The target is a cupin domain-containing protein from Neobacillus, possibly a single domain of it.

Target sequence: MTAVPLLFLPGQKLPAHKHPGAEVYLFVVSGNGTMIIDGKETEVTETDVIHTSDEEELSFANTSSDRVSLYVVLNKLSNKKI

Starting antibody Fv, numbered sequentially along each chain: VH: QVQLQESGPGLVKPSETLSLTCTVSGGSISDSNLEWGWIRQPPGKGLEWIGSIHYGGSTYYNPSLKSRVTISVDTSKNQFSLKMNSMTAADTAVYYCAREGTTSIFGGFPIPLGAFDYWGQGTLVTVSS VL: QSALTQPPSVSGAPGQRVAISCTGSSANIGSFTYIHWYQQLPRTAPKLLIYGDNKRASGVPDRFSGSQSGTSASLVITGLQPEDEADYFCQSTDIRLDADVFGTGTKVTVL

Predicted complex (target, then binder):
């Protein structure tokens, strides 16, 4: 399991991508922004937890005028897909 | 090759307003991955963060100074500025401008870490009658 | 605003190991923030030494290392050299105040 704190400045984005072989848990530690999972937008705020499977495409945008702090946990899956 | 240079008066009278400008060269102040800060150091003492600004105008201030500090940006001149009202002898310090923007890679993307990686040389501001 | 707490001074002979602590709260040192370290030689601007808890800035020798545990961080200098005599500051971002915070500073003396 890998865990990383991320700080997003106003207007910063985590571009759309997948994590093959891993599921992702994103904890919104402070601030608010827009989470996009397989094209579906969700507004997220402090205390929210977002989960994605290894097949879902994830992006995030700090659409606010303040900093956003996320804590991201990647949990590697034991199986591999062909 | 990014360089920061403070400019402004070295002497300020008590109760007057300090006005300093930081000129940035070798890089753009309009980079969305960066913030720009003011830090001061009284002679023989430690560093105190005054505040930071993102080029779009979002500002962050030291809560103990917030009531008398304004930081602004002029993207056309590639500059950012500090105004501090009601100066006292306790505000005598070397004033630094600095870039806040070291990055780490996450999933192939640079994410800022909040470190001050380039500093100006500093300018001494003395508050004296 | 609260400063991060550092010892006022530490000392060591050339070749020895010294450690500088940096202590804060869960809002400014811990799993949700990064700790950075600066070296300040006399009459000069601070210089970034360690960033992101444990990454060395360009040109910094590997005898400098950083770590973080709980609400404390540590800068370690092994193989202490005369040129390491300087002031050292930690810094983080307090995520509740949305504010940068410097440590109180530590003077390293080489005996």
């Amino acid at each position: 399991m890998t865990a990383v704190p991320l700080l997003f400045l106003p207007g910063q984005k985590l571009p759309a991508h997948k994590h093959p072989g891993a599921e992702v848990y994103l904890f919104v530690v402070s601030g608010n922004g827009t989470m996009i999972i397989d094209g579906k937008e969700t507004e997220v705020t402090e205390t929210d937890v977002i989960h994605t499977s290894d097949e879902e495409e994830l992006s995030f945008a700090n659409t606010s005028s303040d900093r956003v702090s996320l804590y991201v946990v990647l949990n590697k899956l034991s199986n591999k897909k062909i | 090759q990014v360089q920061l240079q403070e400019s402004g008066p070295g002497l300020v009278k008590p109760s007057e307003t300090l006005s300093l400008t930081c000129t940035v060269s070798g890089g753009s102040i309009s980079d969305s991955n960066l913030e720009w800060g003011w830090i001061r150091q009284p002679p023989g003492k430690g560093l105190e963060w005054i505040g930071s600004i993102h080029y779009g105008g979002s500002t962050y201030y030291n809560p103990s100074l917030k009531s008398r500090v304004t930081i602004s940006v002029d993207t056309s001149k590639n500059q950012f500025s500090l105004k501090m009202n009601s100066m006292t002898a306790a505000d005598t310090a070397v004033y630094y401008c600095a870039r806040e923007g070291t990055t780490s890679i996450f999933g192939g993307f640079p994410i800022p870490l909040g470190a001050f990686d380039y500093w100006g040389q500093g300018t001494l501001v003395t508050v004296s009658s | 605003q609260s400063a991060l707490t550092q010892p006022p001074s530490v000392s060591g002979a050339p070749g020895q190991r010294v450690a500088i602590s940096c202590t804060g709260s869960s809002a400014n040192i811990g799993s949700f923030t990064y700790i950075h370290w600066y070296q300040q030689l006399p009459r000069t601007a601070p210089k970034l030494l360690i960033y992101g808890d444990n990454k060395r800035a360009s040109g910094v020798p590997d005898r400098f290392s950083g770590s973080q545990s709980g609400t404390s961080a540590s800068l370690v200098i092994t193989g202490l050299q005369p040129e390491d005599e300087a002031d050292y500051f930690c810094q983080s971002t307090d995520i509740r105040l949305d504010a940068d915070v410097f440590g109180t500073g530590t003077k390293v003396t080489v005996l």

All structures and binding effects described here are computed predictions, not measurements.

The first design changes light isoleucine 95 to leucine and light alanine 99 to leucine, both in CDR-L3, and it is a far better predicted binder than the starting antibody. Ile95 only grazes target Val29, Ser30 and Ser69. Leu95 packs against the target strand at Pro5, Leu6 and Leu7 and forms a backbone hydrogen bond to target Ser69. Leucine branches farther from the backbone than isoleucine, which may help it settle onto this nonpolar stretch. Heavy Ile111 also gains target Leu7, and light Arg96 gains target Val29. Light 99 has no steady contact in either form, so Leu95 is the likelier contributor, though it is not tested alone. Both replacements enter the template, the best design so far, on which the next is built.

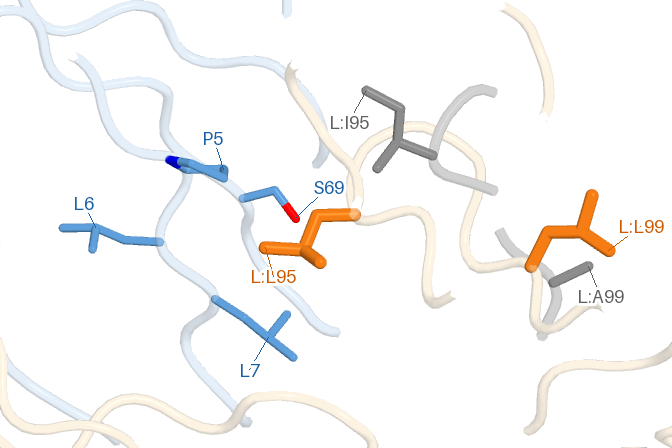
Light isoleucine 95 to leucine and alanine 99 to leucine near target Pro5, Leu6, Leu7 and Ser69, with the old binder laid onto the new pose (old side chains gray, new orange, target blue). Dashes in these pictures mark polar contacts in a single prediction; some don't hold up in repeat predictions, and the text doesn't count them.

Heavy asparagine 33 to glycine, heavy proline 112 to arginine and light serine 31 to isoleucine together rank far lower than the template. No reliable complex emerges, so only the old contacts can guide us. Asn33 in CDR-H1 hydrogen bonds to target Gln12, Pro112 in CDR-H3 lies against target Leu7, Leu9 and Gln12, and Ser31 in CDR-L1 rests on target Tyr71. Glycine has no side chain to keep the bond, and a long, charged arginine seems ill suited to a site lined with leucines. The template is unchanged.

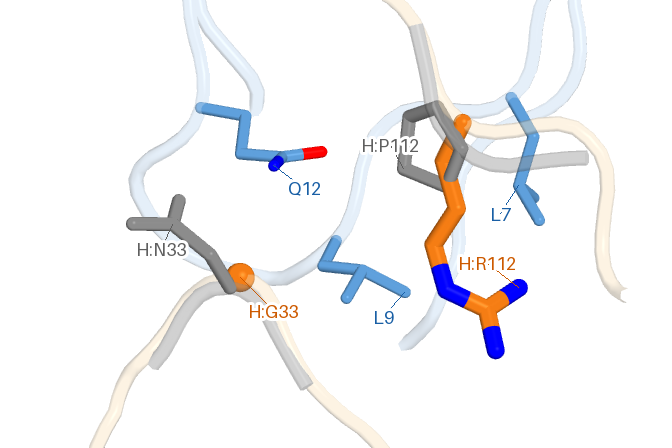
Heavy proline 112 to arginine and asparagine 33 to glycine, with target Leu7, Leu9 and Gln12.

Changing heavy glycine 57 to threonine, heavy serine 58 to histidine and light aspartate 98 to glutamine is predicted to be severely damaging, and leaves the binding pose uncertain. In the template, Gly57 of CDR-H2 just brushes target Ser65, Ser58 hydrogen bonds with target Ser65 and Asp66, and light Asp98 forms a salt bridge with target Arg67. Neutral glutamine gives up that charge pairing, and the larger heavy-chain residues may crowd the target loop. Any of these could account for the result.

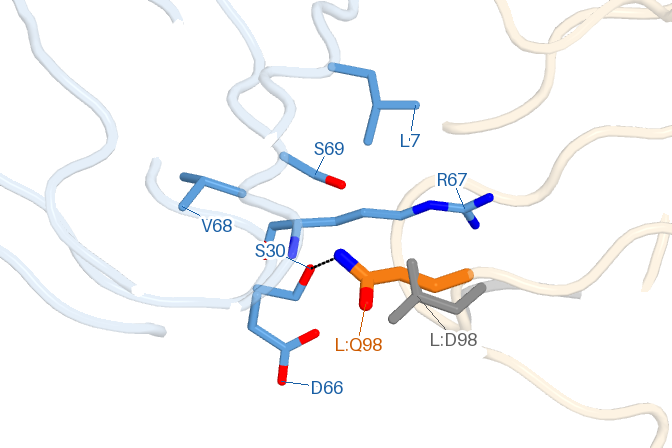
Light aspartate 98 to glutamine, with target residues including Asp66, Arg67 and Ser69.

With heavy serine 32 to threonine and heavy proline 112 to alanine, the design is a much poorer predicted binder. Position 32 stays at the fringe, near target Leu9 and Pro10. Ala112 keeps target Leu7 and Leu9 and adds a backbone hydrogen bond with Leu7, but loses target Gln12. These small shifts do not explain so large a drop. One possibility is that the proline ring holds CDR-H3 in a useful shape.

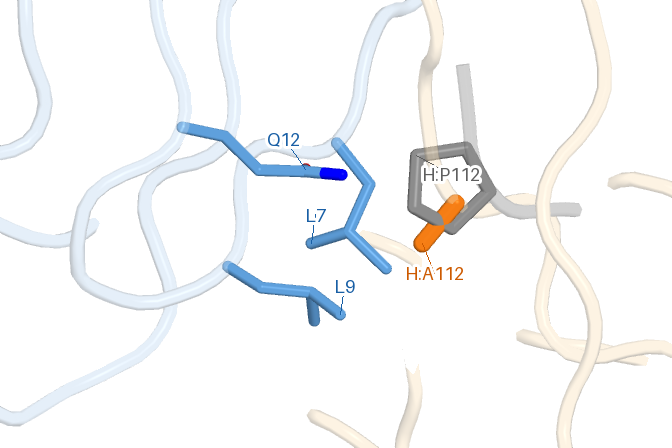
Heavy proline 112 to alanine beside target Leu7, Leu9 and Gln12.

The next design carries heavy glycine 107 to tyrosine, heavy isoleucine 111 to tyrosine and light threonine 93 to leucine, and it ranks higher. Gly107 in CDR-H3 has no steady partner, whereas Tyr107 reaches target His17, His19 and Leu74, a surface where an aromatic ring can meet both histidine rings and aliphatic carbon. Tyr111 keeps target Leu6 but gives up Leu7 and Phe8. Leu93 in CDR-L3 comes into faint contact with target Leu7 and Arg67. Nearby, heavy Phe109 trades target Pro15 for Phe8, and heavy Phe106 gains target Leu14. The new surface under Tyr107 is the most visible gain, but credit belongs to the set, and all three replacements join the template.

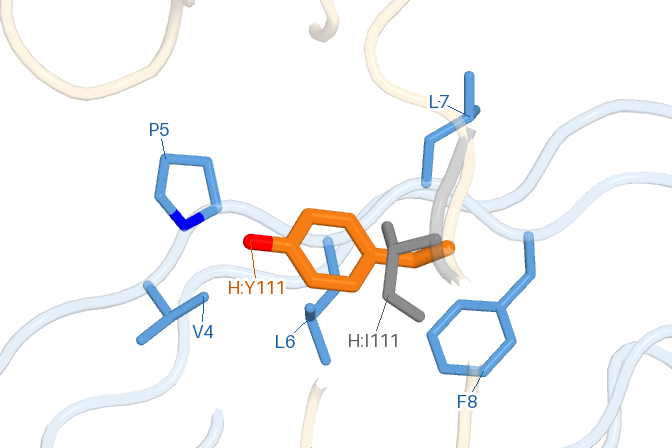
Heavy isoleucine 111 to tyrosine along the target strand from Val4 to Phe8.

Heavy leucine 34 to phenylalanine, phenylalanine 109 to tyrosine and tyrosine 111 to phenylalanine make a far poorer predicted binder. The model cannot place this antibody with confidence. Phe109 normally sits against target Phe8, Gln12, Lys13 and Leu14, where there may be little room for an added hydroxyl. Tyr111 rests on target Leu6, and Leu34 hardly meets target Leu9, so a ring at 34 might instead disturb the antibody's own packing. Even conservative replacements can be costly in combination.

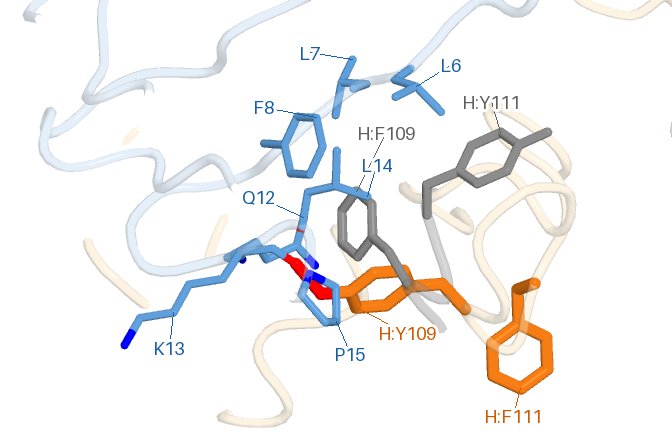
Heavy phenylalanine 109 to tyrosine and tyrosine 111 to phenylalanine, with target Leu6 to Phe8 and Gln12 to Pro15.

Another design restores three starting residues: heavy tyrosine 107 to glycine, light leucine 93 to threonine and light leucine 95 to isoleucine. It ranks much lower. Gly107 abandons target His17, His19 and Leu74, and Thr93 has no steady contact. Ile95 still packs on target Pro5 and Ser69, but exchanges Leu7 for Leu6 and loses the backbone hydrogen bond to target Ser30. Heavy Phe109 also slips off target Phe8, Gln12 and Lys13, which suggests that these positions support contacts beyond their own. The template keeps Tyr107 and both leucines.

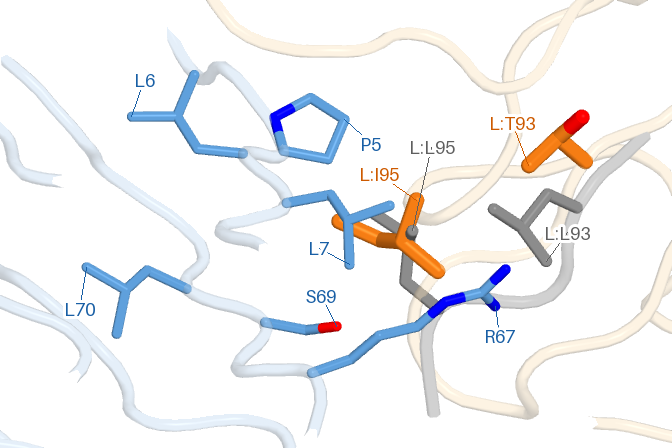
Light leucine 95 to isoleucine and leucine 93 to threonine, with target residues including Pro5, Leu7, Arg67 and Ser69.

Replacing heavy serine 32, leucine 34 and serine 58 each with tyrosine is predicted to be highly damaging. No dependable pose is found. Ser32 and Leu34 have only glancing contact around target Leu9, while Ser58 hydrogen bonds to the backbone of target Ser65. A glancing contact need not mean there is space to fill, and these large rings may keep CDR-H1 and CDR-H2 from approaching the target's loops.

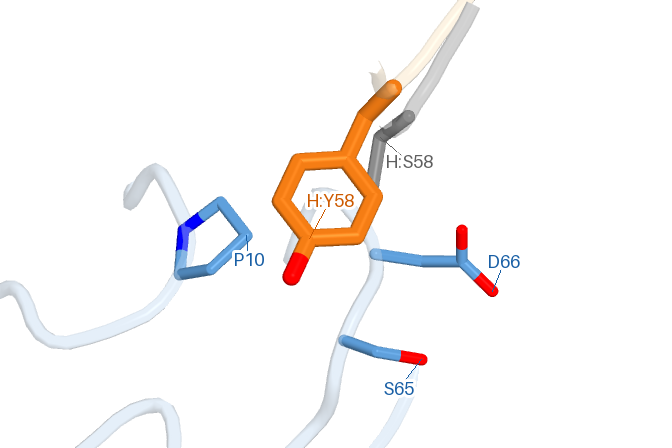
Heavy serine 58 to tyrosine near target Pro10, Ser65 and Asp66.

When heavy tyrosine 60 goes to histidine and light tyrosine 34 to isoleucine, the design ranks far lower and has no trustworthy pose. Both tyrosines combine packing with hydrogen bonding. Heavy Tyr60 in CDR-H2 lies against target Arg67 and bonds to its backbone and to target Asp66. Light Tyr34 in CDR-L1 lies against target Pro5 and bonds to its backbone. Histidine is shorter and isoleucine has no polar group, so probably neither can do both jobs.

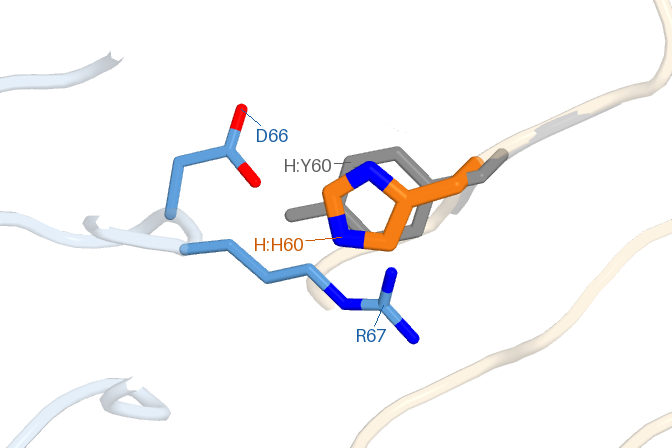
Heavy tyrosine 60 to histidine beside target Asp66 and Arg67.

The combination of heavy glutamate 35 to asparagine, heavy phenylalanine 106 to serine and light arginine 96 to isoleucine is a much poorer predicted binder. Its placement on the target is unresolved. Glu35 packs on target Leu9 and pairs with the positive charge of target Arg67, which neutral asparagine cannot match. Phe106 in CDR-H3 covers a hydrophobic patch of target Val4, Leu6, Leu14, Val72 and Leu74, far more than serine could. Arg96 leans on target Val29. The lost charge and the lost ring are both plausible causes.

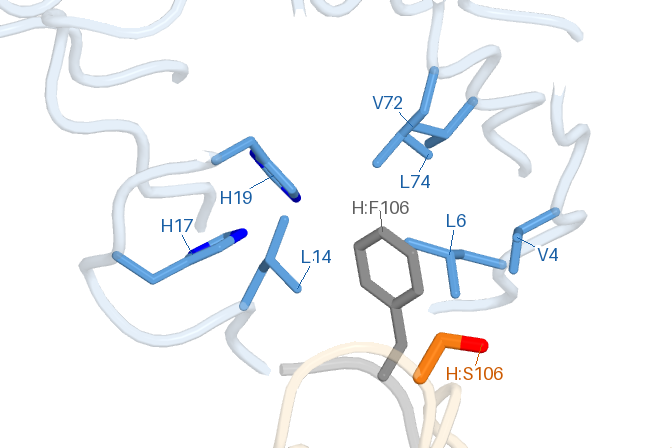
Heavy phenylalanine 106 to serine, with target residues including Val4, Leu6, Leu14, Val72 and Leu74.

Heavy phenylalanine 106 to tyrosine, paired with light leucine 93 to phenylalanine, ranks lower. Tyr106 holds target Val4 and Leu6 but loses Leu14, Val72 and Leu74. Phe93 packs more fully than leucine against target Leu7 and Arg67. Heavy Glu100 gains a salt bridge with target Arg67, while heavy Tyr60 loses its bond to target Asp66. With gains and losses mixed, the contacts do not show which replacement is responsible, and neither is carried forward from this design.

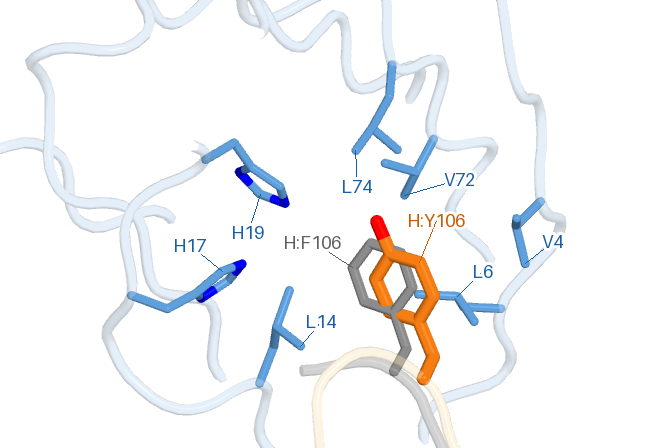
Heavy phenylalanine 106 to tyrosine, with target residues including Val4, Leu6, Leu14 and His19.

Taking heavy tyrosine 107 to isoleucine and heavy phenylalanine 109 to isoleucine is predicted to be very damaging. Ile107 leaves target His17, His19 and Leu74 and merely skims target Lys13. Ile109 keeps no steady contact where phenylalanine spanned target Phe8, Gln12, Lys13 and Leu14. Hydrophobicity alone appears insufficient here, and the reach and flat faces of the rings probably matter.

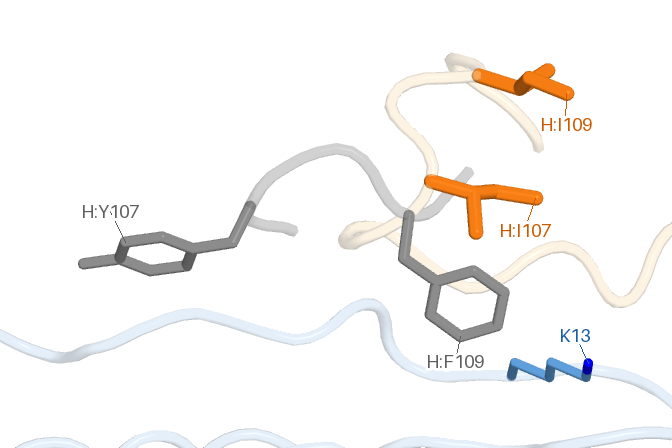
Heavy tyrosine 107 to isoleucine and phenylalanine 109 to isoleucine near target Lys13, with the old binder laid onto the new pose.

A design with heavy tyrosine 107 to glycine and light leucine 95 to valine is a poorer predicted binder. Glycine again leaves target His17, His19 and Leu74 uncovered. The shorter Val95 keeps its packing on target Ser69 and its backbone bond to target Ser30, but loses Pro5, Leu7 and the bond to Ser69. The drop is milder than when Gly107 came with light Thr93 and Ile95, hinting that the retained Leu93 helps, although the designs also differ at 95.

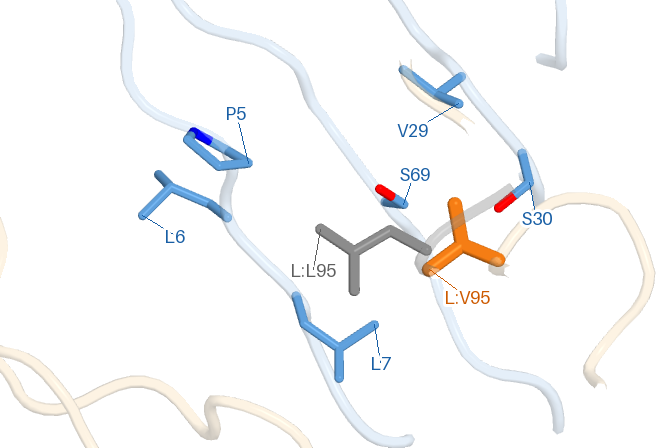
Light leucine 95 to valine, with target Pro5 to Leu7, Val29, Ser30 and Ser69.

Heavy phenylalanine 106 to tyrosine, this time with light leucine 99 to alanine, is predicted to be advantageous. Tyr106 packs on target Val4, Leu6 and Leu14, and although it gives up Val72 and Leu74, it hydrogen bonds to target His19. Tyrosine plausibly suits a hydrophobic patch with a polar rim. Light 99 still makes no steady contact. Light Leu93 now packs on target Leu7, while light Leu95 loses that residue and its backbone bonds to target Ser30 and Ser69. Since Tyr106 ranked lower alongside light Phe93, where it lacked the His19 bond, its value seems to depend on the residues that accompany it. Both replacements pass into the template.

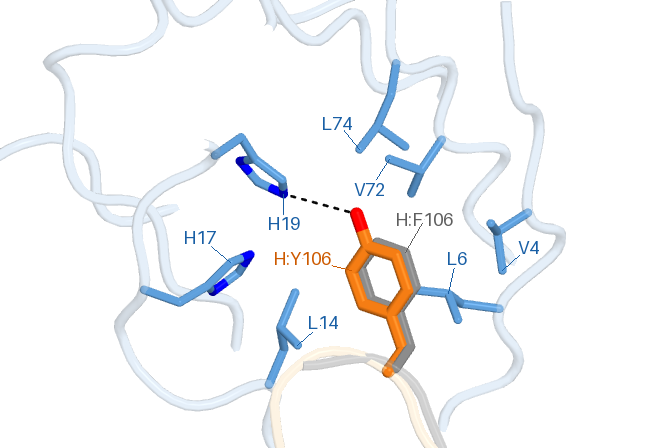
Heavy phenylalanine 106 to tyrosine among target residues including Val4, Leu6, Leu14 and His19.

Heavy asparagine 33 to serine with heavy tyrosine 60 to glutamate ranks far lower, and no convincing complex is predicted. Serine may be too short to keep the hydrogen bond from Asn33 to target Gln12. Glutamate might look like a partner for target Arg67, but it removes the ring that packs there and brings negative charge near target Asp66. Heavy Glu35 and light Asp98 already offer that arginine acidic partners in the starting antibody, so another may add little.

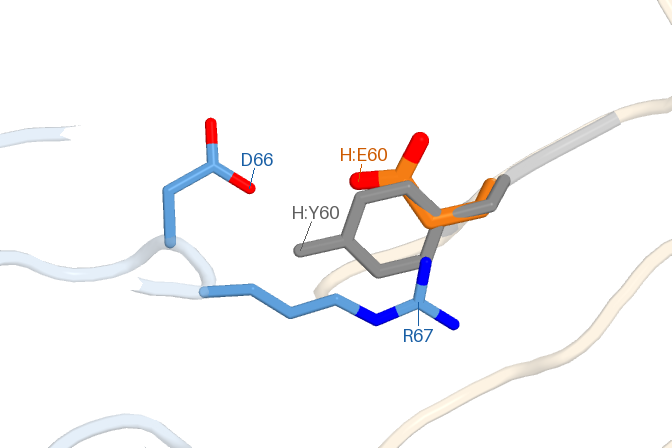
Heavy tyrosine 60 to glutamate beside target Asp66 and Arg67, with the variant laid onto the earlier design's pose.

Changing heavy tyrosine 106 to asparagine, heavy tyrosine 107 to phenylalanine and light phenylalanine 32 to leucine gives a far poorer predicted binder. Asn106 retains only target Leu6. Phe107 moves onto target Val4, Leu6, Val72 and Leu74, keeping His19 but leaving His17, while heavy Phe109 loses target Phe8 and Gln12. Light Leu32 packs on target Val29 and Tyr71, where Phe32 only grazed target Ser69. It looks as though one ring shifts to fill the space left by the other, at the expense of the rest of CDR-H3.

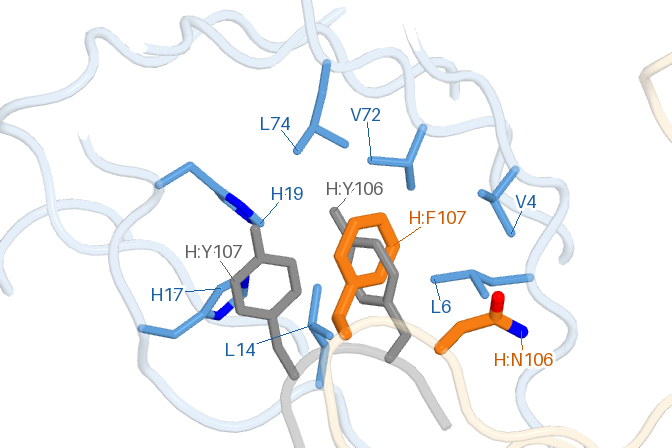
Heavy tyrosine 107 to phenylalanine and tyrosine 106 to asparagine, with target residues including Val4, Leu6, His17, His19 and Leu74.

Heavy tyrosine 106 to arginine and heavy phenylalanine 109 to serine are together predicted to be severely damaging. The pose can no longer be assigned with confidence. Arginine brings charge to a site where tyrosine covers target Val4, Leu6 and Leu14 and bonds to His19. Serine is presumably too small to replace the ring lying on target Phe8, Gln12, Lys13 and Leu14. The template stands.

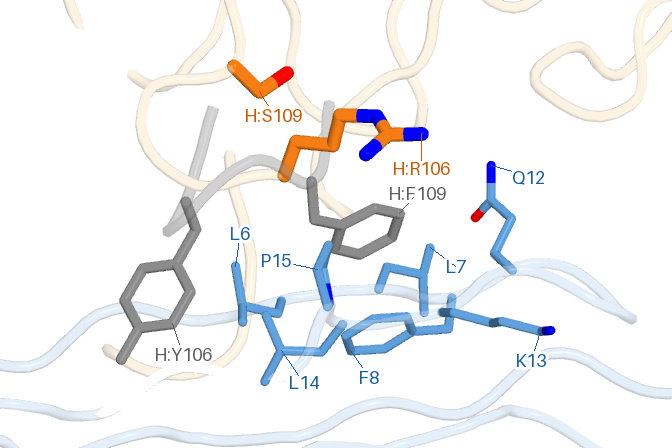
Heavy tyrosine 106 to arginine and phenylalanine 109 to serine, with target Leu6 to Phe8 and Gln12 to Pro15.

The best design overall is the template formed by heavy phenylalanine 106 to tyrosine and light leucine 99 to alanine. It is a far better predicted binder than the starting antibody, with a confidently modelled interface. It differs from the start at heavy Tyr106, Tyr107 and Tyr111 and light Leu93 and Leu95, since light 99 is alanine once more.

Final sequence: VH: QVQLQESGPGLVKPSETLSLTCTVSGGSISDSNLEWGWIRQPPGKGLEWIGSIHYGGSTYYNPSLKSRVTISVDTSKNQFSLKMNSMTAADTAVYYCAREGTTSIYYGFPYPLGAFDYWGQGTLVTVSS VL: QSALTQPPSVSGAPGQRVAISCTGSSANIGSFTYIHWYQQLPRTAPKLLIYGDNKRASGVPDRFSGSQSGTSASLVITGLQPEDEADYFCQSLDLRLDADVFGTGTKVTVL

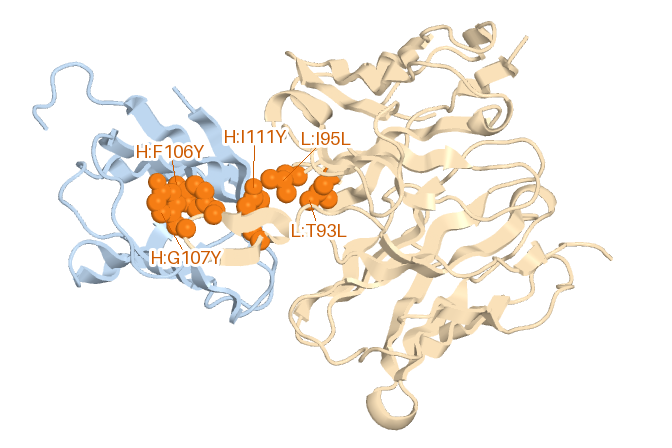
The whole final complex, with the target pale blue, the binder pale orange and side chains that differ from the start as orange spheres.

Against this target, the predictions favor a CDR-H3 rich in rings, laid over the surface from target Val4 to His19. Heavy 106 suits an aromatic on target Val4, Leu6 and Leu14, with tyrosine able to bond to His19. Heavy 107 suits tyrosine against target His17 and His19, and heavy 109 phenylalanine against target Phe8 and Gln12 to Leu14. Heavy Tyr111 covers target Leu6, and heavy Pro112 fits against target Leu7, Leu9 and Gln12. In CDR-L3, leucines are favored at light 93, on target Leu7, and at light 95, which ends up on target Val29 and Ser69.

Around this core, the predictions favor keeping the polar partners: heavy Asn33 for target Gln12, heavy Ser58 for target Ser65 and Asp66, heavy Tyr60 and acidic residues at heavy 35 and light 98 for target Arg67, and light Tyr34 for target Pro5. They disfavor small, aliphatic or charged replacements for the rings at heavy 106, 107 and 109, added bulk at heavy 32, 34, 57 and 58, and loss of the acids facing target Arg67. Because every design changes several residues at once, these preferences are firmer for the combinations than for any single position.